Nanobody substitutions against TnpV

The target is the TnpV protein from Clostridia.

Target sequence: MLEEMTYKEVDGLLYPQIEMPDETEDLTKLGKYGRMAMNYLKENEPARYKTLMRFGKMYEKMSAVEEEANQLYDQLEMQYLAKHKPQNPSSTMEMWKIREQAKMQAEEVVLNQIVMRFH

Starting nanobody, numbered sequentially along the chain: EVQLVESGGGLVQPGGSLRLSCAASGFTFSQNIMSWVRQAPGKGLEWIGRILQIVLTPYNPSLKSLVTISRDNSKNTLYLQMNSLRAEDTATYYCARLVIVWDDDDNAIDVMDYWGQGTTVTVSS

Co-folded model of the target and the binder:
Amino acid sequence: MLEEMTYKEVDGLLYPQIEMPDETEDLTKLGKYGRMAMNYLKENEPARYKTLMRFGKMYEKMSAVEEEANQLYDQLEMQYLAKHKPQNPSSTMEMWKIREQAKMQAEEVVLNQIVMRFH
Amino acid sequence: EVQLVESGGGLVQPGGSLRLSCAASGFTFSQNIMSWVRQAPGKGLEWIGRILQIVLTPYNPSLKSLVTISRDNSKNTLYLQMNSLRAEDTATYYCARLVIVWDDDDNAIDVMDYWGQGTTVTVSS
Repeated sequence: MLEEMTYKEVDGLLYPQIEMPDETEDLTKLGKYGRMAMNYLKENEPARYKTLMRFGKMYEKMSAVEEEANQLYDQLEMQYLAKHKPQNPSSTMEMWKIREQAKMQAEEVVLNQIVMRFH
Repeated sequence: EVQLVESGGGLVQPGGSLRLSCAASGFTFSQNIMSWVRQAPGKGLEWIGRILQIVLTPYNPSLKSLVTISRDNSKNTLYLQMNSLRAEDTATYYCARLVIVWDDDDNAIDVMDYWGQGTTVTVSS
């Protein structure tokens, strides 16, 4: 059986040429926070971004960030809603405002603590 | 009931290495932020670092080249690897569960809500 792996010689040593890692399909599966973290790296840490793309590790890293971000987001949103009850429980406007505040506050924390960081 | 039990402390020589363990029970370990804190004799608490559920491990910047925090979620165990130990690293080391919560002013703050009993590390000739 013929070996289909190719090798690159550097300073007398042979390194296997890793097949071009094509994560395009996997990267489309990233959610909001995974994509935001990837864009953060692209804009602010371009050397890290290029390294992860070159070695096909972008999806693995960004999906882990997304999972942690979503878990913290859910916890913070739930805690906020438990802490902030409407004065008038029948007011749909007051309930909507509290729910939107919970989402905004939780997201700010998740972006600062998890997503917008070097990975 | 939440329980955190540290182990692995003891006497080491300067320049040595030591790995501490923290066995966790009574909660879903993999879904919780964990941290290490130490207290030298007669000193206050010093945060070492934290490990998020999967990826991020912020460290005290003065210690980051000397310590590594890791976790094994299949064993519900948190680890602290310490290298190149010096006498100033003599302390009681605590494992703690960390939660991020809203304070009265709706600021997000870190709270260490459960602590282990500590394990003592002595670095001495």

All structures and outcomes here are computed from models of the binding interface, and none is measured.

Trial 1 makes R50L+L52R in CDR2 of the starting design, where Arg50 hydrogen-bonds to target Gln113 and Leu52 rests against target Ile114. Predicted binding is far worse than that of the start, which remains the running best. The variant has no reliable placement on the target. Losing a hydrogen bond and putting a charge against a hydrophobic residue could each contribute.

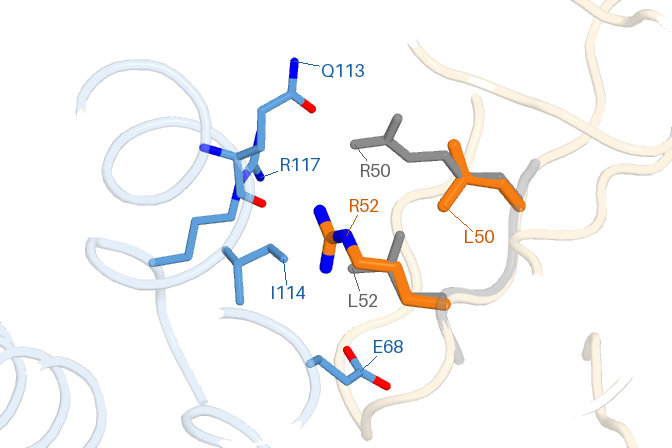
R50L+L52R overlaid on the earlier pose, with old side chains gray, new ones orange, and target Glu68, Gln113, Ile114 and Arg117 blue. Dashes in these pictures mark polar contacts in a single prediction; the text goes by what most predictions agree on, which may be fewer bonds.

Trial 2 is I54L+D103S+D106T. Binder Ile54 lies against target Glu67 and Glu68. In CDR3, the Asp103 backbone hydrogen-bonds to target Lys83, while Asp106 forms a salt bridge with that lysine and a hydrogen bond to target His84. The variant is expected to lose much of its affinity. No dependable complex emerges, and the loss cannot be assigned to any one substitution.

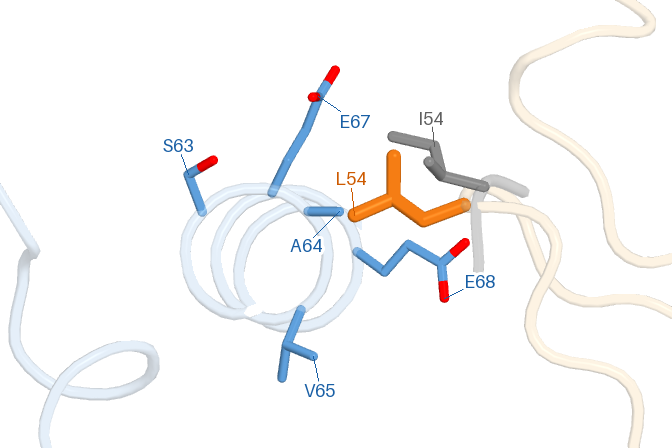
I54L overlaid on the earlier pose, near target Ala64, Val65, Glu67 and Glu68.

Trial 3, W102P+D103E, changes binder Asp103 and its neighbor Trp102. The tryptophan sits among target Leu76, Gln79, Tyr80, Gln105, Ala106 and Val109 and hydrogen-bonds to the Leu76 backbone. The variant is predicted to bind the target far less favorably than the running best does. Its position is uncertain. Proline can neither fill the space of an indole ring nor donate its hydrogen bond, though the glutamate may also matter.

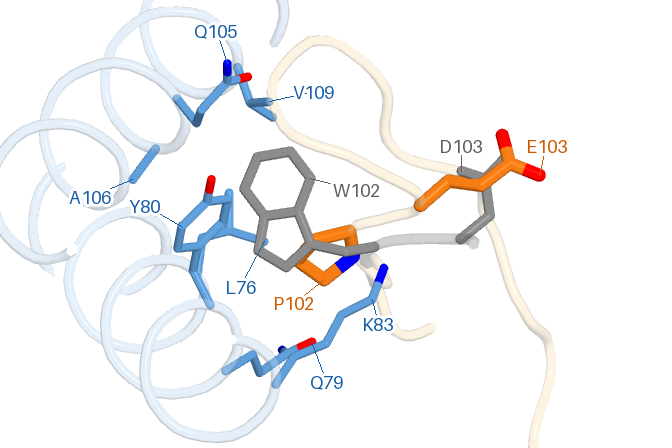
W102P+D103E overlaid on the earlier pose, near target Leu76, Gln79, Tyr80 and Lys83.

Trial 4 is V55L+W102V+D103L. Besides the same CDR3 pair, it changes binder Val55, which touches target Ala64 and makes a backbone hydrogen bond to target Glu68. The predicted call is sharply reduced binding. Again the model settles on no clear arrangement. Valine may be too small to stand in for tryptophan, but this trial does not isolate it.

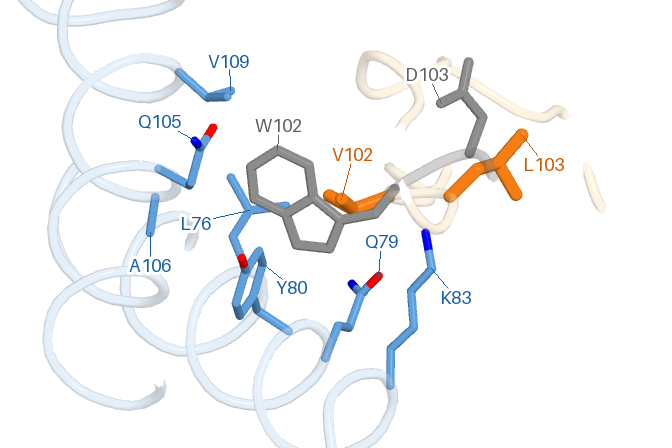
W102V+D103L overlaid on the earlier pose, near target Tyr80, Lys83, Gln105 and Val109.

Trial 5 makes I33K in CDR1, where Ile33 has no consistent contact with the target. Computationally, this binder compares very unfavorably with the running best. It cannot be placed with confidence, and direct contacts do not explain why. Ile33 may support the binding loops in a way that a charged lysine cannot.

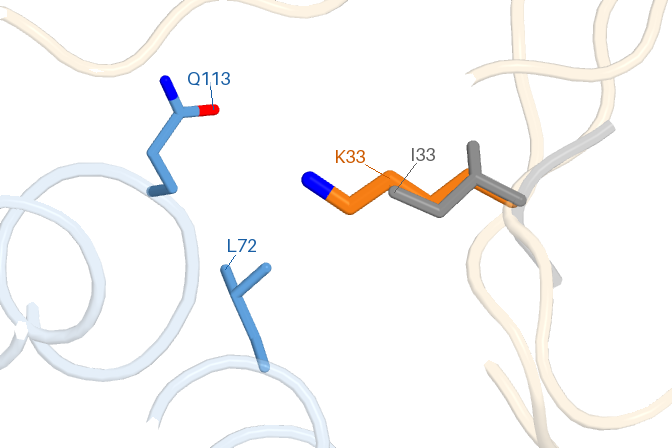
I33K overlaid on the earlier pose, near target Leu72 and Gln113.

Trial 6 is I54M. Binder Ile54 contacts target Glu67 and Glu68, with a backbone hydrogen bond to the latter. Modelled in complex, the variant seems about equal as a binder, and the running best is unchanged. Met54 only grazes Glu68, which suggests that the isoleucine's contacts add little in this version of the loop.

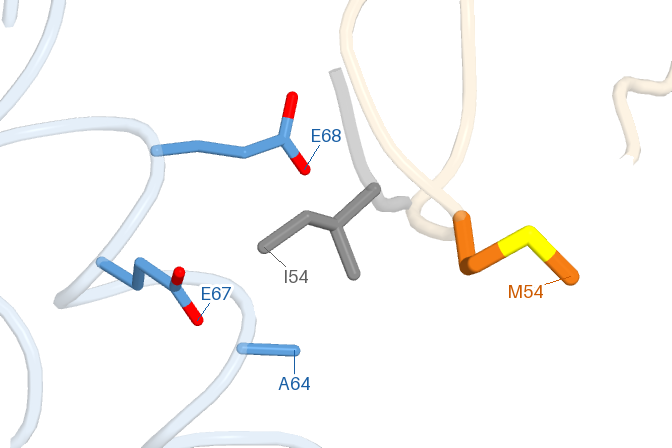
I54M beside target Ala64, Glu67 and Glu68.

Trial 7 is Q31K+L52F+I54S. Binder Gln31 only brushes target Gln71 and Gln75, Leu52 meets target Ile114, and Ile54 lies along target Glu67 and Glu68. Predicted binding is better than that of the running best, and all three substitutions are carried forward. Lys31 forms a salt bridge with Glu67 and a backbone hydrogen bond to Gln71. Phe52 spans Glu68 and Ile114, while Ser54 keeps the backbone bond to Glu68 and adds one from its side chain. Charge pairing and the broader aromatic surface plausibly help, though the individual effects are unknown.

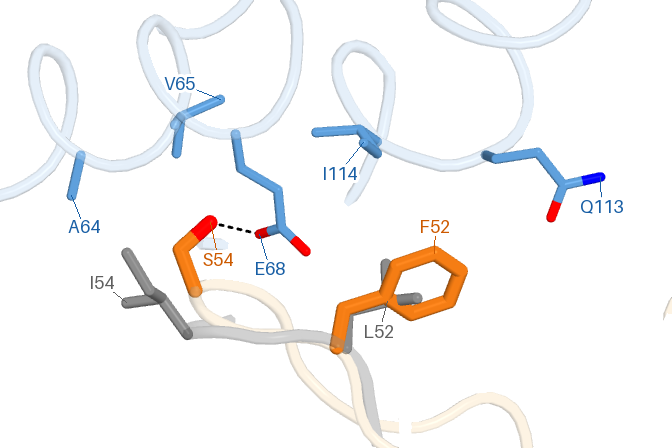
L52F+I54S with the old binder overlaid on the new pose, near target Ala64, Glu68 and Ile114.

Trial 8 is S54I+V55L. Binder Ser54 hydrogen-bonds to target Glu68, and Val55 now makes only glancing contact with target Glu68 and His119. The variant is expected to gain affinity and becomes the running best. The restored Ile54 keeps the backbone bond and nestles against target Ala64, Val65, Glu68 and His119, whereas Leu55 has no lasting partner. Hydrophobic packing at position 54 is a likely reason, although Leu55 could act through the shape of the loop.

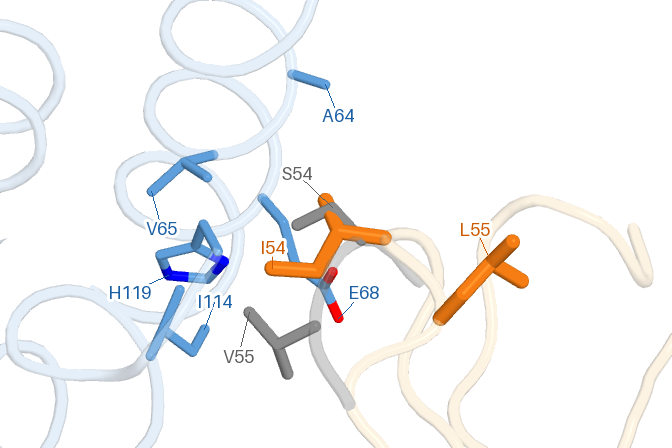
S54I+V55L beside target Ala64, Val65, Glu68 and His119.

Trial 9 makes P58D in CDR2, where Pro58 does not steadily touch the target. The predicted call is enhanced binding, so the running best takes on Asp58. It forms a salt bridge with target Arg117. Binder Leu56 gains contact with target Ile114 and His119, while binder Ile54 leaves His119. Binder Arg50 also comes close to Arg117, and the aspartate may offset the repulsion between them. Removing proline could additionally let the loop adjust.

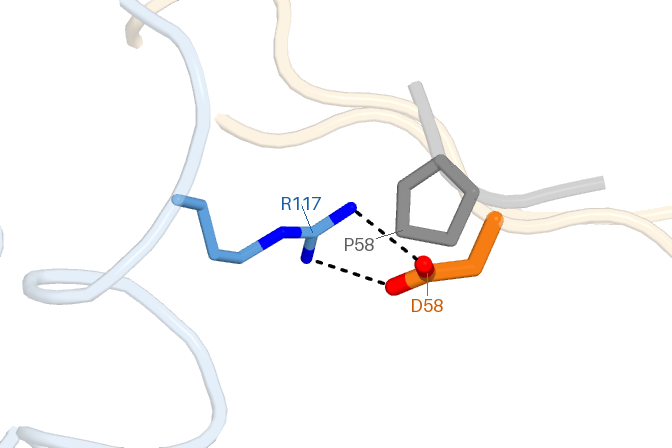
P58D beside target Arg117.

Trial 10 is I54L alone. Binder Ile54 fits against target Ala64, Val65 and Glu68. In the modelled complex, the variant is predicted to bind less favorably than the running best. Leu54 retains the backbone bond to Glu68 but trades Val65 for target Glu67, and binder Lys31 loses its bonds to target Glu67 and Gln71. The side chains are the same size, so the different branching probably disturbs the neighboring salt bridge.

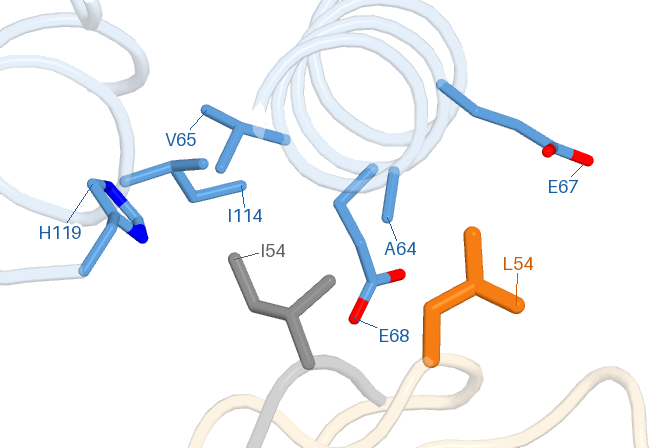
I54L beside target Ala64, Val65, Glu67 and Glu68.

Trial 11, F52E, replaces the binder ring that lies across target Glu68 and Ile114. The predicted call is a large reduction in binding. No trustworthy pose results. A carboxylate here would probably repel Glu68 and offer poor cover for the nonpolar Ile114.

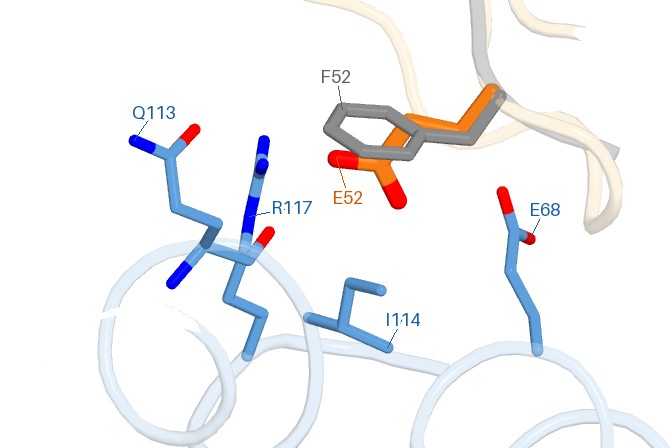
F52E overlaid on the earlier pose, near target Glu68 and Ile114.

Trial 12, D58K, reverses the charge of the binder residue paired with target Arg117. Computationally, this binder compares unfavorably with the running best. Lys58 finds no stable partner, and binder Leu56 loses target Ile114 and His119. Binder Arg50 is no longer close to Arg117, but that relief is evidently not enough. Since lysine also replaces the original proline, the benefit of Asp58 likely comes from its negative charge.

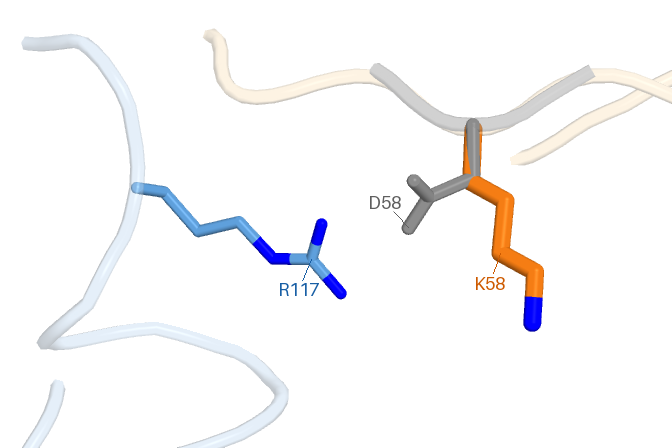
D58K beside target Arg117.

Trial 13 is F52L+I100Y+W102L. Binder Phe52 covers target Glu68 and Ile114, Ile100 touches target Leu72, and Trp102 reaches from target Leu76 across to Val109. Modelled in complex, the variant seems a much weaker binder. Leu52 keeps only Glu68. Tyr100 holds Leu72 and adds a hydrogen bond to target Gln113. Leu102 contacts target Gln79, Tyr80, Lys83 and Gln105 but misses Leu76, Ala106 and Val109. Binder Leu56 also loses Ile114, and binder Thr57 its backbone bond to target Arg117. The lost hydrophobic contact probably outweighs whatever the tyrosine offers.

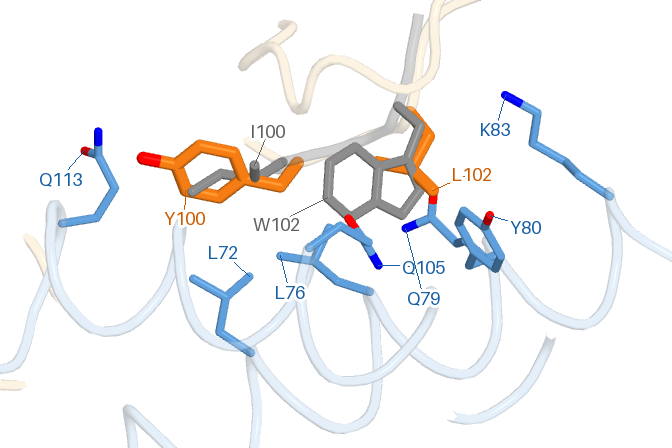
I100Y+W102L beside target Leu72, Leu76, Gln79, Tyr80 and Gln113.

Trial 14 is L56P. Binder Leu56 sits against Ile114, Arg117 and His119 at the target's C-terminal end. Predicted binding is far worse than that of the running best. The binder shifts, leaving Pro56 just skimming target Arg117 and Phe118. Binder Ile54 no longer presses on target Val65 and Glu68, and binder Thr57 loses its bond to Arg117. Proline likely both removes a hydrophobic anchor and distorts CDR2.

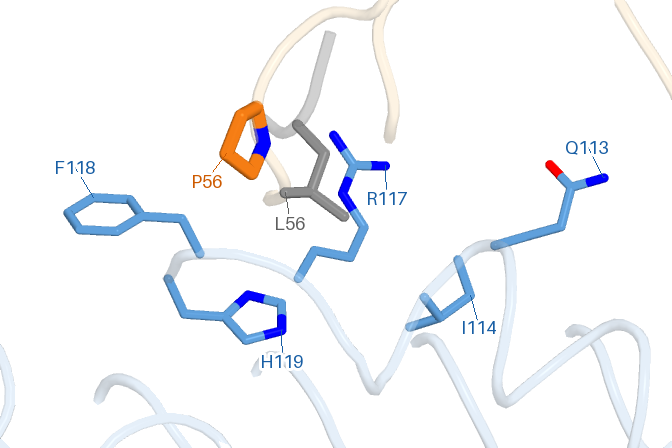
L56P beside target Ile114, Arg117, Phe118 and His119.

Trial 15 is I54K+D106T. Binder Ile54 contacts target Ala64, Val65 and Glu68, and Asp106 bonds to target Lys83 and His84. The variant is expected to lose affinity. Lys54 forms a salt bridge with target Glu67, but binder Lys31 loses its own, along with its bond to target Gln71. Backbone bonds from CDR2 to Glu68 rearrange, and Thr106 merely touches target Gln105. The new salt bridge seems only to replace an existing one while another is given up in CDR3, though neither substitution is tested alone.

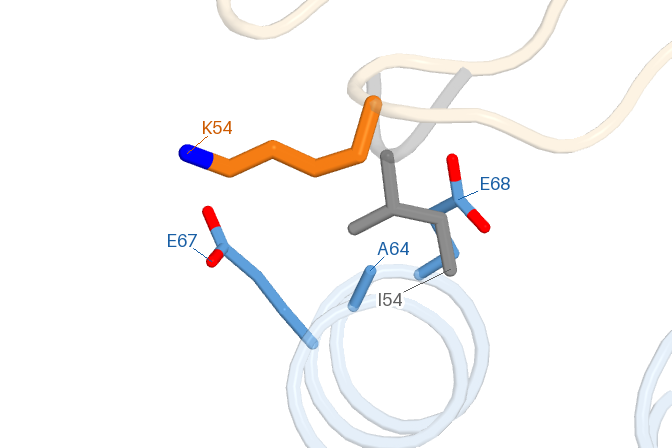
I54K with the old binder overlaid on the new pose, near target Ala64, Glu67 and Glu68.

Trial 16 is D103I. Binder Asp103 engages target Lys83 through a backbone hydrogen bond. The variant is predicted to bind far less favorably than the running best. It adopts no well-defined position, which a backbone contact alone does not explain. The bulky, beta-branched isoleucine may resist the conformation that CDR3 needs beside Trp102.

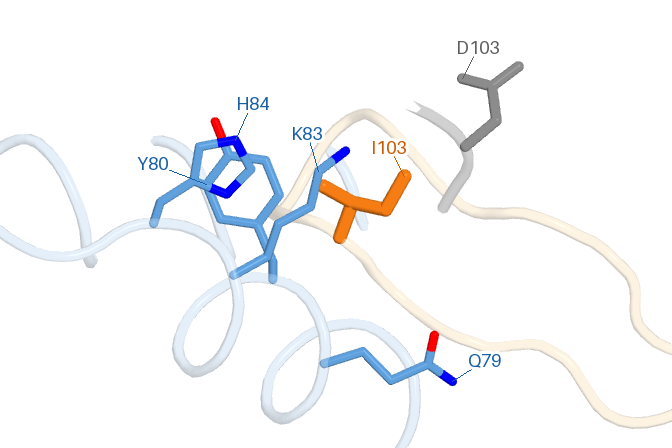
D103I overlaid on the earlier pose, near target Gln79, Tyr80, Lys83 and His84.

Trial 17 is L56I+W102E. Binder Leu56 meets target Ile114, Arg117 and His119, while Trp102 occupies the patch around target Leu76, Tyr80 and Val109. The predicted call is greatly reduced binding. The model gives no credible complex. Placing glutamate in a largely nonpolar site is probably costly, but the change at position 56 may share the responsibility.

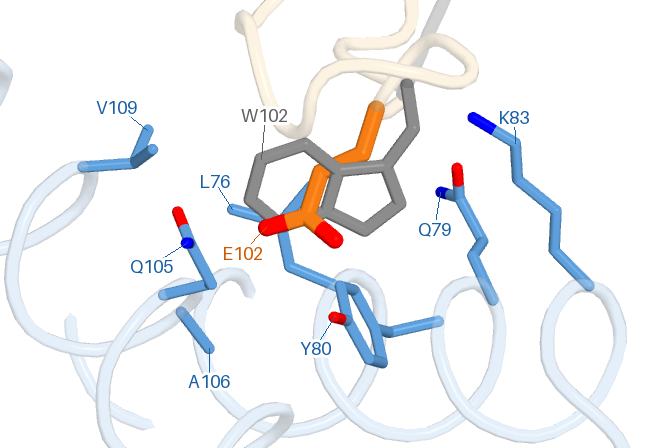
W102E overlaid on the earlier pose, near target Leu76, Tyr80, Ala106 and Val109.

Trial 18, D103G, removes the side chain of binder Asp103, whose backbone bonds to target Lys83. Computationally, this variant binds comparably to the running best, which keeps its aspartate. Gly103 makes the same bond, so the charge appears dispensable. Glycine and aspartate both tolerate turn geometries that isoleucine disfavors, which would account for the results here. Serine, glutamate and leucine appear only alongside other substitutions and cannot be judged separately.

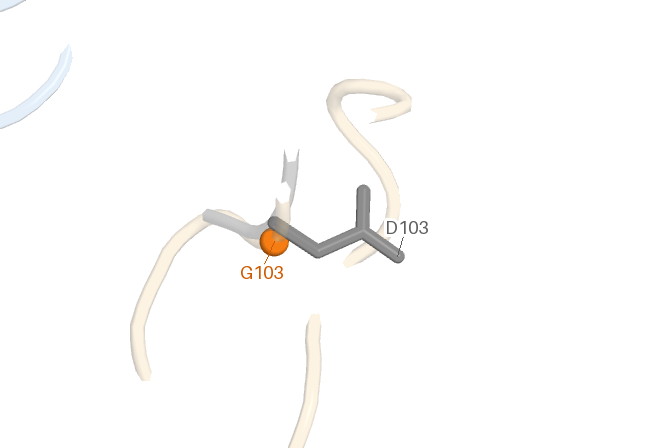
D103G, with no target residue near enough to be drawn.

The overall best is the design from trial 9, which differs from the start by Q31K+L52F+V55L+P58D. It is predicted to bind far better than the start, and its interface is modelled with confidence.

Its sequence: EVQLVESGGGLVQPGGSLRLSCAASGFTFSKNIMSWVRQAPGKGLEWIGRIFQILLTDYNPSLKSLVTISRDNSKNTLYLQMNSLRAEDTATYYCARLVIVWDDDDNAIDVMDYWGQGTTVTVSS

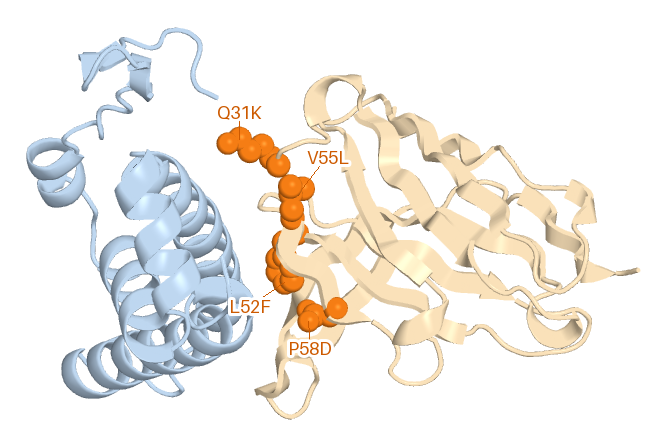
The whole final complex, with the target pale blue, the binder pale orange, and the side chains of Q31K+L52F+V55L+P58D as orange spheres.

The predictions favor a binder that holds the helical surface of TnpV with well-fitted hydrophobic side chains. In CDR3, that means tryptophan at 102, large enough to reach target Leu76, Ala106 and Val109, with Ile100 on target Leu72. Every variant lacking Trp102 ranks far lower, although each carries other substitutions too. In CDR2, the favored set is phenylalanine at 52 over target Glu68 and Ile114, isoleucine at 54 against target Ala64 and Val65, and leucine at 56 on the target's C-terminal end.

Around these, the predictions favor complementary charges: binder Lys31 with target Glu67, binder Asp58 with target Arg117, and binder Asp106 with target Lys83. Only the Asp58 pairing is tested in isolation. Position 103 appears to need a residue that suits the loop's backbone, such as aspartate or glycine. The models disfavor charge at binder positions 52 and probably 102, lysine at 33 or 58, leucine at 54, proline at 56 and isoleucine at 103, as well as new contacts that come at the cost of an existing salt bridge.